Engineer: The target is a DUF4143 domain-containing protein from Gammaproteobacteria, with this sequence: MSISRQTVDQYLYEFDQSYQVTYVNYSRANELTDAQLLLTLERGCERKTFAFSQPHFSDVDKNLIASHGLYIAAIKSSPLAPNRVEVGDIEGGFSYFSAKNVKNITPTA

The starting nanobody, numbered sequentially along its chain, is: QVQLQESGGGLVQAGGSLRLSCAASGSIDSINGMGWYRQAPGKEREFVAGIFIFGISYYADSVKGRFTISRDNAKNTVYLQMNSLKPEDTAVYYCAVPNEFWLSSGGRLRGPYDYWGQGTQVTVSS

Predicted starting complex, target first:
């Protein structure tokens, strides 16, 4: 029995081990808004914050905050896995979660 | 709207074990952030254990090493395995889930709990 597997179309961001995940916020869906996950990564004075809509978490019990490197990638969707974005571990090659889309919401000065 | 149903409470002798279950239903997209609180007579409700995204779990110091929280995502259910029970564990145990929570690099979970179960009684006799 084969399980449908997502393949990466394009890596949008790659954050090596010099970046730390410093903040994760999860908001459950309600009648007015979709579920959302916010993710902040920092390296020195650099800070980037991403908003992911409709996150679906993998069954992998790995602590994303303790990651040694993350990627954000566009992925091909399928009827069984309609999300178009994946966040995964660079070294381990596993997915932490997928989402419908991603927005870079880092505040500008 | 989310409904939470606790089960598994009862009377047990000190040193014994119980397993609580909390099934979530209604308009819930995941069981992330679900946790357990307890309230003994005449005391304020206190946090016991919580299970969050990415396999992260938190425990009150009073139950660390004795209680284990786990989940079954397919059943939208969270479990609390309570071992080495003491009379001071006697309380009504409530299941809860928040609409929003967050984690910082310091590992602290923040956020109000928005939905509560009706509670299940745990009584530990000496």
């Amino acid at each position: 029995m084969s399980i449908s597997r997502q393949t990466v179309d394009q890596y949008l961001y790659e954050f090596d081990q010099s970046y730390q995940v410093t903040y994760v916020n999860y908001s459950r869906a309600n009648e007015l808004t979709d579920a959302q996950l916010l993710l902040t990564l920092e390296r020195g004075c650099e800070r980037k914050t991403f908003a992911f809509s409709q996150p679906h978490f993998s069954d992998v019990d790995k602590n994303l905050i303790a990651s040694h490197g993350l990627y954000i990638a566009a992925i091909k969707s399928s009827p069984l896995a309609p999300n178009r974005v994946e966040v995964g571990d660079i070294e381990g090659g596993f997915s932490y979660f997928s989402a419908k889309n991603v927005k870079n919401i880092t505040p500008t000065a | 709207q989310v409904q939470l149903q606790e089960s598994g409470g009862g009377l047990v002798q000190a040193g014994g074990s119980l397993r609580l279950s909390c099934a979530a239903s209604g308009s819930i997209d995941s069981i992330n952030g679900m946790g357990w609180y307890r309230q003994a007579p005449g005391k304020e409700r206190e946090f016991v254990a919580g299970i969050f995204i990415f396999g992260i779990s938190y425990y009150a110091d009073s139950v660390k090493g004795r209680f284990t929280i786990s989940r079954d995502n397919a059943k939208n259910t969270v479990y609390l395995q309570m071992n080495s029970l003491k009379p001071e564990d006697t309380a009504v145990y409530y299941c809860a889930v928040p609409n929003e929570f967050w984690l910082s690099s310091g590992g602290r979970l923040r956020g109000p709990y928005d939905y509560w179960g009706q509670g299940t009684q745990v009584t530990v006799s000496s």

Analyst: Every structure and binding outcome discussed here is computed rather than measured.

Engineer: The first trial is D29F+S105G. Binder Asp29 hydrogen-bonds to target Tyr26 and forms a salt bridge with Arg28, while binder Ser105 pairs backbones with target Thr22. What happens?

Analyst: It is a predicted loss, with no reliable placement on the target. Phenylalanine cannot keep the salt bridge and glycine may loosen CDR3, so either could be responsible.

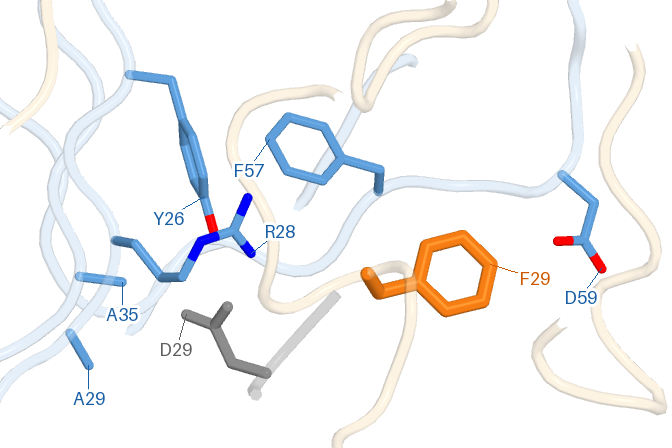
D29F overlaid on the starting pose near target Tyr26 and Arg28, with the old side chain gray, the new one orange and target residues blue. The close-ups each come from a single predicted structure, whose polar contacts are dashed; only those that persist from model to model count as bonds in the text.

Engineer: What about F54L+P98E? Phe54 in CDR2 nestles among target Phe57, Leu64, Tyr96 and Phe97, and Pro98 in CDR3 has a backbone hydrogen bond to target Arg28.

Analyst: Predicted affinity is lower, and the pose is uncertain. Leucine may fill that hydrophobic patch less well, or removing proline may relax the loop.

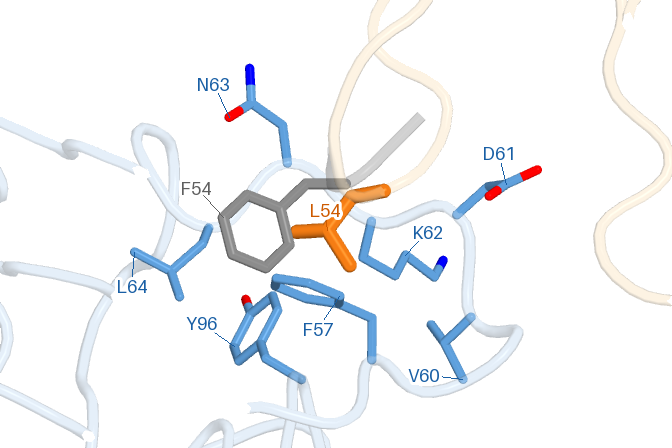
F54L overlaid on the starting pose near target Phe57, Leu64 and Tyr96.

Engineer: Take L103I+S104R+P112E, all in CDR3. Leu103 pairs backbones with target Val24 and touches Ile65, Ser104 grazes target Thr22, and Pro112 has no lasting contact.

Analyst: This is predicted to boost binding and becomes the template. Ile103 keeps both contacts, Glu112 stays clear, and Arg104 lies against target Tyr23. A long, cationic side chain suits an aromatic ring, though its contribution isn't isolated.

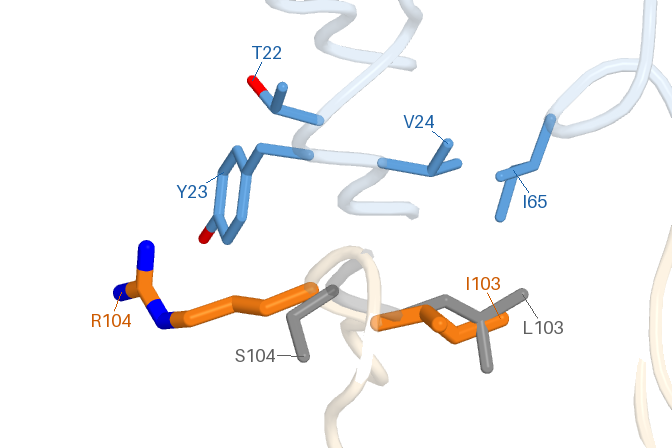
L103I+S104R with target Thr22, Tyr23, Val24 and Ile65.

Engineer: And D29E+I53L+F54Q? Binder Asp29 now only skims the target, Ile53 leans on target Phe57, and Phe54 occupies its hydrophobic patch.

Analyst: The predicted loss is large, and no dependable pose emerges. Polar glutamine in a greasy site is a plausible cause among the three.

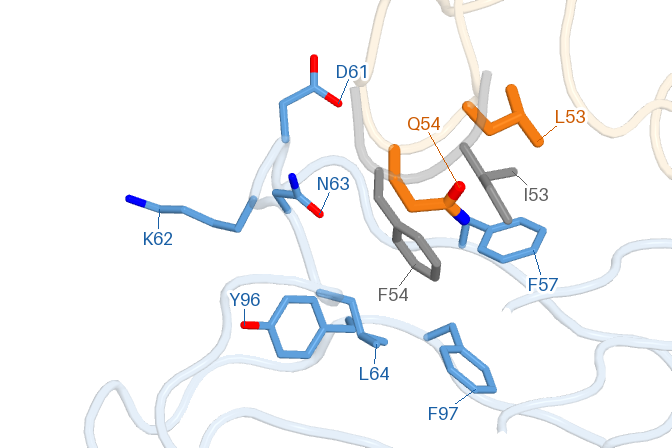
I53L+F54Q overlaid on the template's pose near target Phe57, Leu64 and Phe97.

Engineer: How does W102R+G107R fare? Binder Trp102 rests on target Tyr23 and Asn25, while Gly107 makes no stable contact.

Analyst: Predicted affinity falls sharply, and the binding mode is unresolved. Arginine may be a poor substitute for the broad indole ring, or the loop may need glycine's flexibility.

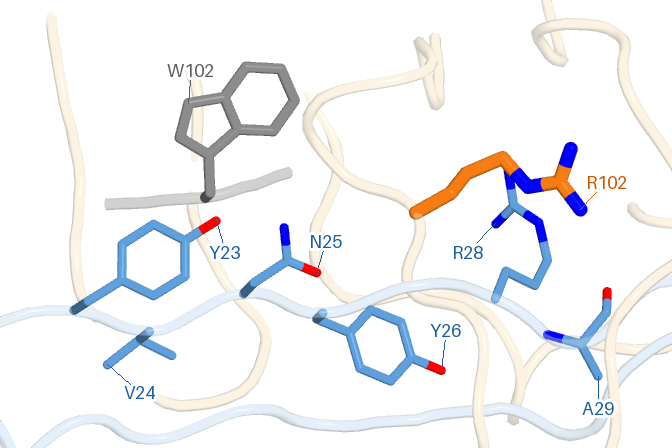
W102R overlaid on the template's pose near target Tyr23 and Asn25.

Engineer: Next is F54D+F101M. Besides Phe54, this changes binder Phe101, which meets target Tyr26 through both backbone hydrogen bonds and side-chain packing.

Analyst: It is predicted to diminish binding greatly, leaving no trustworthy pose. Two aromatic contacts go at once, and burying aspartate among hydrophobic residues is probably costly.

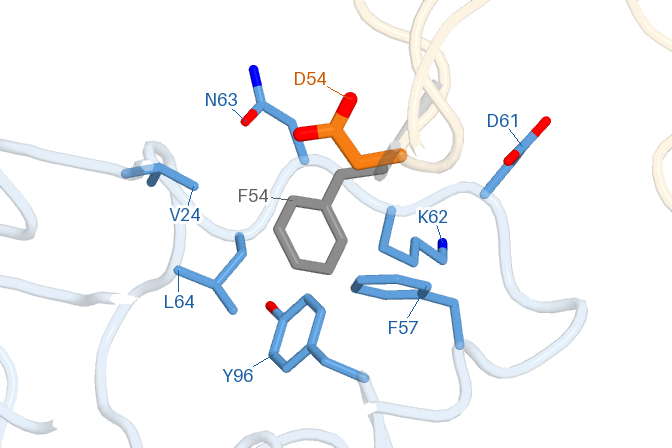
F54D overlaid on the template's pose near target Phe57, Leu64 and Tyr96.

Engineer: What of S57T+S105N? Binder Ser57 has no regular partner. Ser105 hydrogen-bonds to target Gln20, and both touches Thr22 and pairs with its backbone.

Analyst: A predicted gain makes this the template. Asn105 keeps the Thr22 contacts but not the Gln20 bond, Thr57 stays off the target, and binder Ser30 loses its backbone bond to target Arg28. The contacts don't explain the gain.

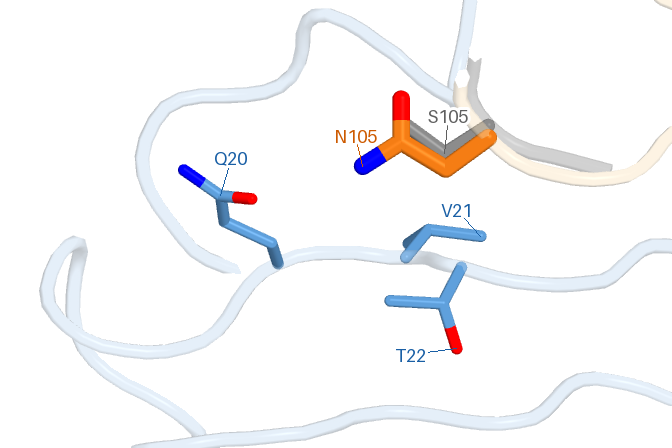
S105N with target Gln20, Val21 and Thr22.

Engineer: Consider F101G+Y115F. Binder Phe101 holds target Tyr26, and binder Tyr115 sits against target Arg28.

Analyst: Predicted affinity is far lower. Gly101 loses both packing and backbone pairing with Tyr26, and Phe115 leaves Arg28. Binder Asn32 also drops its hydrogen bond to Tyr26. The ring at 101 may help hold the backbone in place, though the second edit could share the blame.

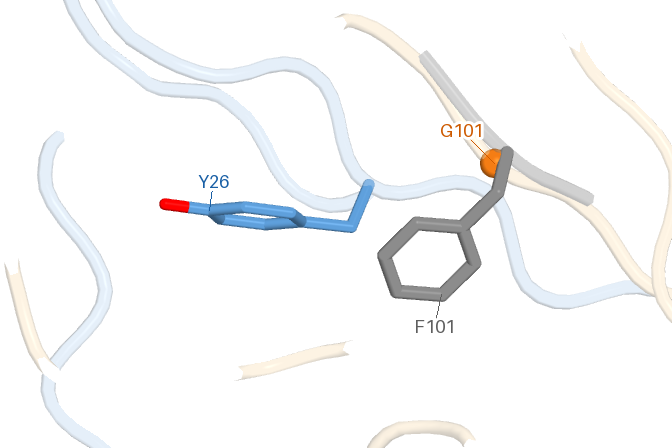
F101G with target Tyr26.

Engineer: And N99E alone? Binder Asn99 pairs backbones with target Arg28.

Analyst: That is a predicted loss. Glu99 keeps the pairing but forms no salt bridge. Binder Ser30 and Asn32 gain backbone bonds to Arg28, while Asn32 loses its bond to target Tyr26. That shift may be the cost; a nearby opposite charge doesn't guarantee a benefit.

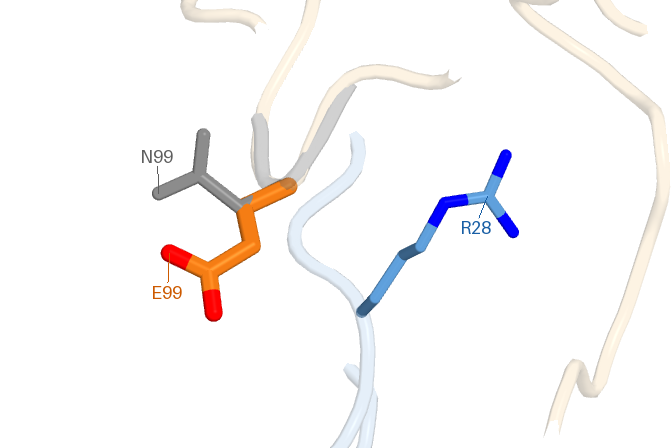
N99E with target Arg28.

Engineer: Then N32M+F54Y+W102F? Binder Asn32 hydrogen-bonds to target Tyr26 and touches both it and Phe57. Phe54 and Trp102 have their usual partners.

Analyst: A large predicted loss follows, with no convincing pose. Methionine gives up the polar bond, tyrosine adds a hydroxyl to a hydrophobic site, and phenylalanine covers less than tryptophan. Any could matter.

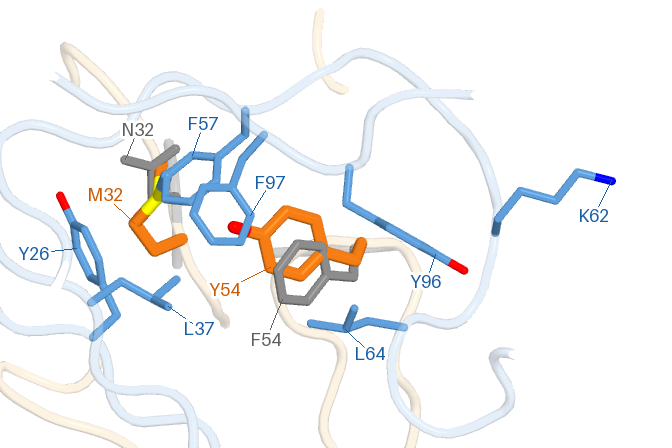
N32M+F54Y with target Tyr26, Phe57, Leu64 and Phe97.

Engineer: What does G55L+I56V+N105Q do? Binder Gly55 brushes target Asp61, Ile56 contacts target Asn63, and Asn105 holds target Thr22.

Analyst: It is predicted to diminish binding substantially. Leu55 presses against Asp61, Val56 scarcely reaches Asn63, and Gln105 preserves the Thr22 contacts. I suspect CDR2, where a greasy side chain now meets a charged residue and the turn loses its glycine.

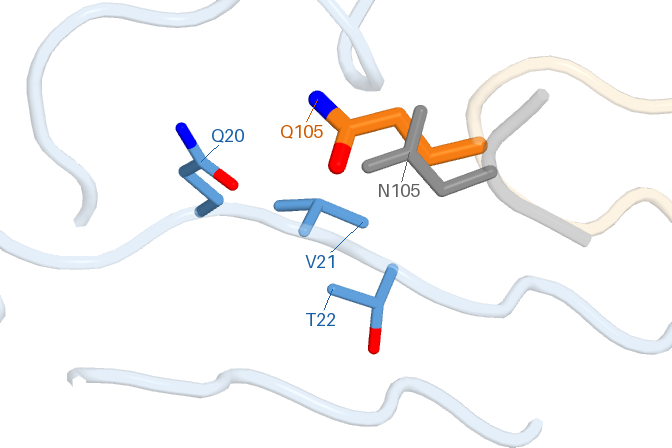
N105Q with target Gln20, Val21 and Thr22.

Engineer: How about D29G+F54Y? Binder Asp29 has no persistent contact in this template, and Phe54 remains in its patch.

Analyst: Predicted affinity drops steeply, and the placement is unreliable. Since Asp29 isn't holding the target, the extra hydroxyl at 54 is suspect, although glycine could also unsettle CDR1.

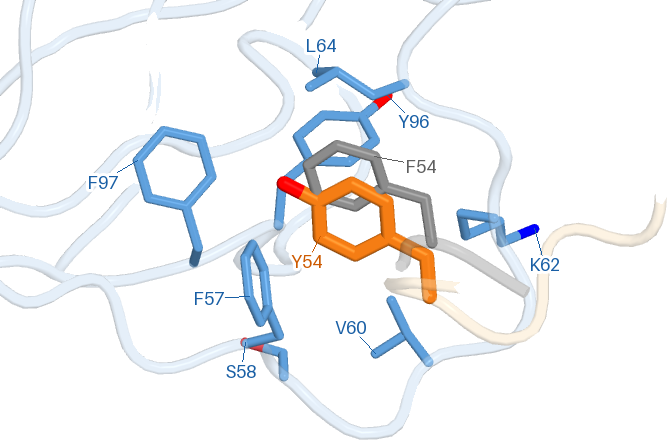
F54Y overlaid on the template's pose near target Phe57, Leu64, Tyr96 and Phe97.

Engineer: Now R104N+Y115W. Binder Arg104 lies along target Tyr23, and binder Tyr115 along target Arg28.

Analyst: The pair gives a large predicted loss. Trp115 still contacts Arg28, but Asn104 only grazes Thr22 and Tyr23. Like the original serine, it seems too short to cover the ring, though tryptophan's bulk might also hurt.

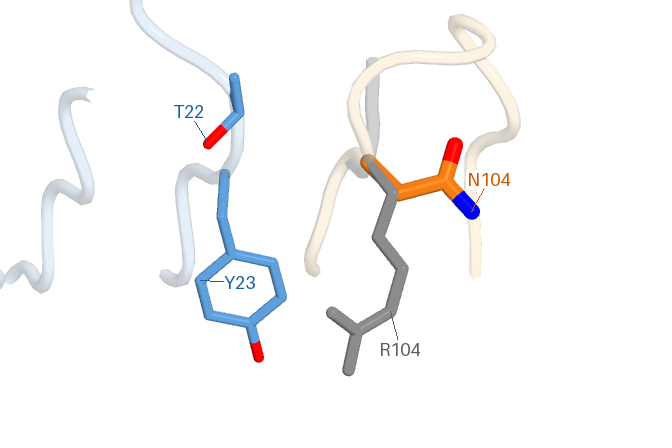
R104N with target Thr22 and Tyr23.

Engineer: And I53F+W102H? Binder Ile53 touches target Phe57, and Trp102 covers target Tyr23 and Asn25.

Analyst: Predicted affinity is much lower. His102 keeps both partners, and Phe53 reaches target Val24, Tyr26 and Leu37 as well as Phe57. However, binder Asn32 loses its hold on Tyr26 and Phe57. The larger ring may crowd it out, and histidine offers less surface than tryptophan.

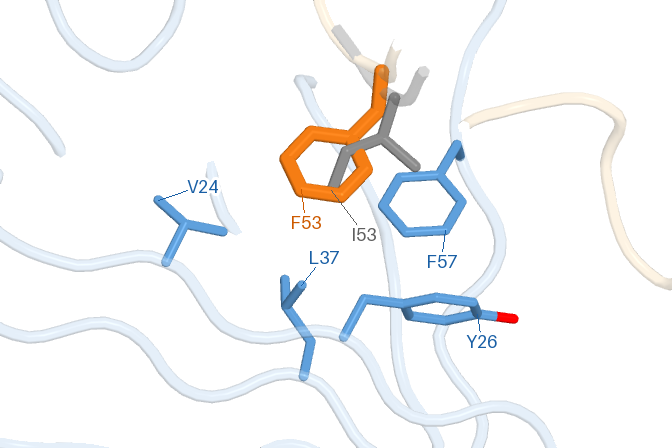
I53F with target Val24, Tyr26, Leu37 and Phe57.

Engineer: What about I28T, in CDR1? Binder Ile28 makes no consistent contact with the target.

Analyst: It is predicted to boost binding, so it joins the template. Thr28 also stays clear, but binder Asp114 gains a salt bridge with target Arg28, which Ser30 now touches too. Binder Ile56 moves from target Asn63 to Ile65, and Glu100 loses its packing against target Asn25. The benefit is presumably indirect, through how the loops settle.

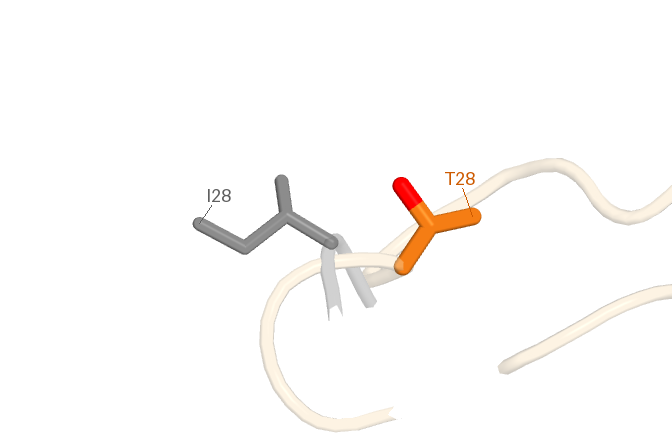
I28T with the old binder overlaid on the new pose and no target residue close enough to draw.

Engineer: Take I103T. Binder Ile103 now contacts the target only through backbone pairing with Val24.

Analyst: The predicted loss is large, and the pose becomes uncertain. Threonine could make the same backbone bonds, so its smaller, more polar side chain probably suits these hydrophobic surroundings poorly.

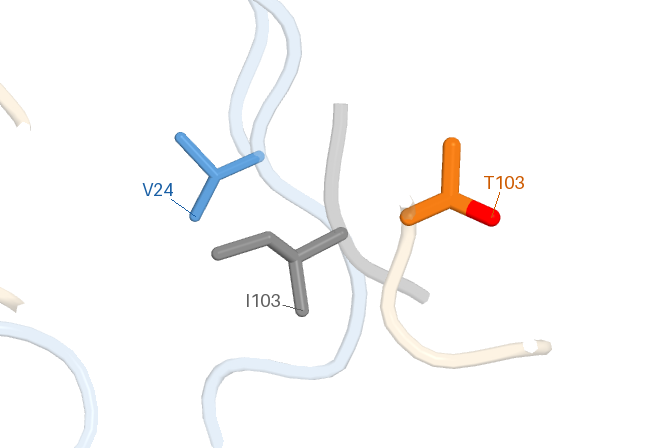
I103T overlaid on the template's pose near target Val24.

Engineer: And I103F+R108P? Ile103 has that same pairing, and binder Arg108 has no stable partner.

Analyst: This brings a large predicted gain and becomes the template. Phe103 keeps the pairing and adds side-chain contact with target Val24, while binder Phe54 picks up target Asn63. Greater hydrophobic coverage fits the threonine result, but Pro108, which stays off the target, may also help by stiffening CDR3.

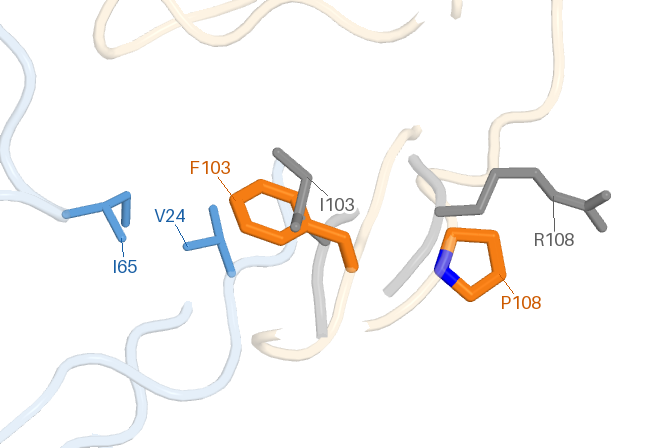
I103F+R108P with target Val24 and Ile65.

Engineer: What happens with P98L+N99T+W102R? Binder Pro98 and Asn99 both make backbone bonds to target Arg28, and Trp102 rests on target Tyr23 and Asn25.

Analyst: It is predicted to diminish binding severely, with no credible pose. Trading the indole for arginine could be responsible, as could reshaping the start of CDR3.

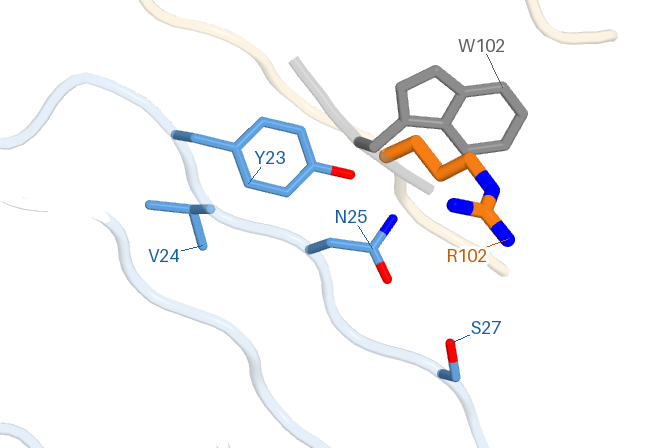
W102R with target Tyr23, Asn25 and Ser27.

Engineer: Which design is best overall?

Analyst: The template from trial 17, carrying I28T+S57T+L103F+S104R+S105N+R108P+P112E. Its interface is modelled with confidence, and its predicted affinity is far higher than at the start. Its sequence is: QVQLQESGGGLVQAGGSLRLSCAASGSTDSINGMGWYRQAPGKEREFVAGIFIFGITYYADSVKGRFTISRDNAKNTVYLQMNSLKPEDTAVYYCAVPNEFWFRNGGPLRGEYDYWGQGTQVTVSS

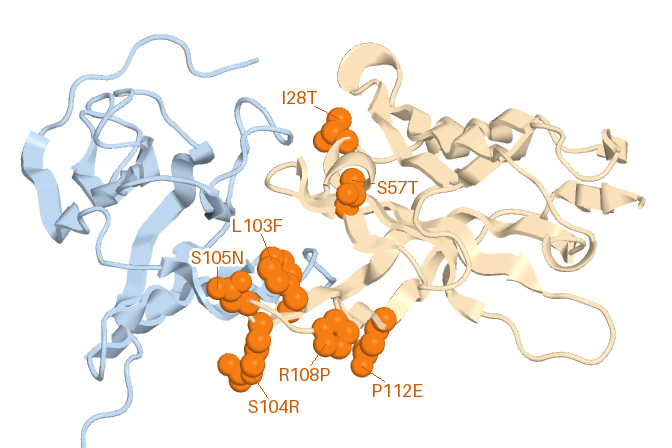
The final complex, with the target pale blue, the binder pale orange and side chains that differ from the start as orange spheres.

Engineer: So what does this target want from a binder?

Analyst: The predictions favor a CDR3 that runs along the target's exposed strand, with binder positions 99, 101, 103 and 105 pairing backbones with target Arg28, Tyr26, Val24 and Thr22. They favor large side chains along it: Phe101 against Tyr26, Trp102 over Tyr23 and Asn25, a hydrophobe such as Phe103 against Val24, and long Arg104 on Tyr23.

The second anchor is binder Phe54, among target Phe57, Leu64 and Phe97, flanked by Ile53, Gly55 and Ile56. Polar support comes from binder Asn32 bonding to target Tyr26, and from salt bridges joining binder Arg71 to target Asp61 and binder Asp114 to target Arg28.

Every variant replacing Phe54, Phe101 or Trp102 is a predicted loss, though always alongside other edits. The predictions also discourage bulk at 53 or 55 and, most directly, glutamate at 99 and threonine at 103.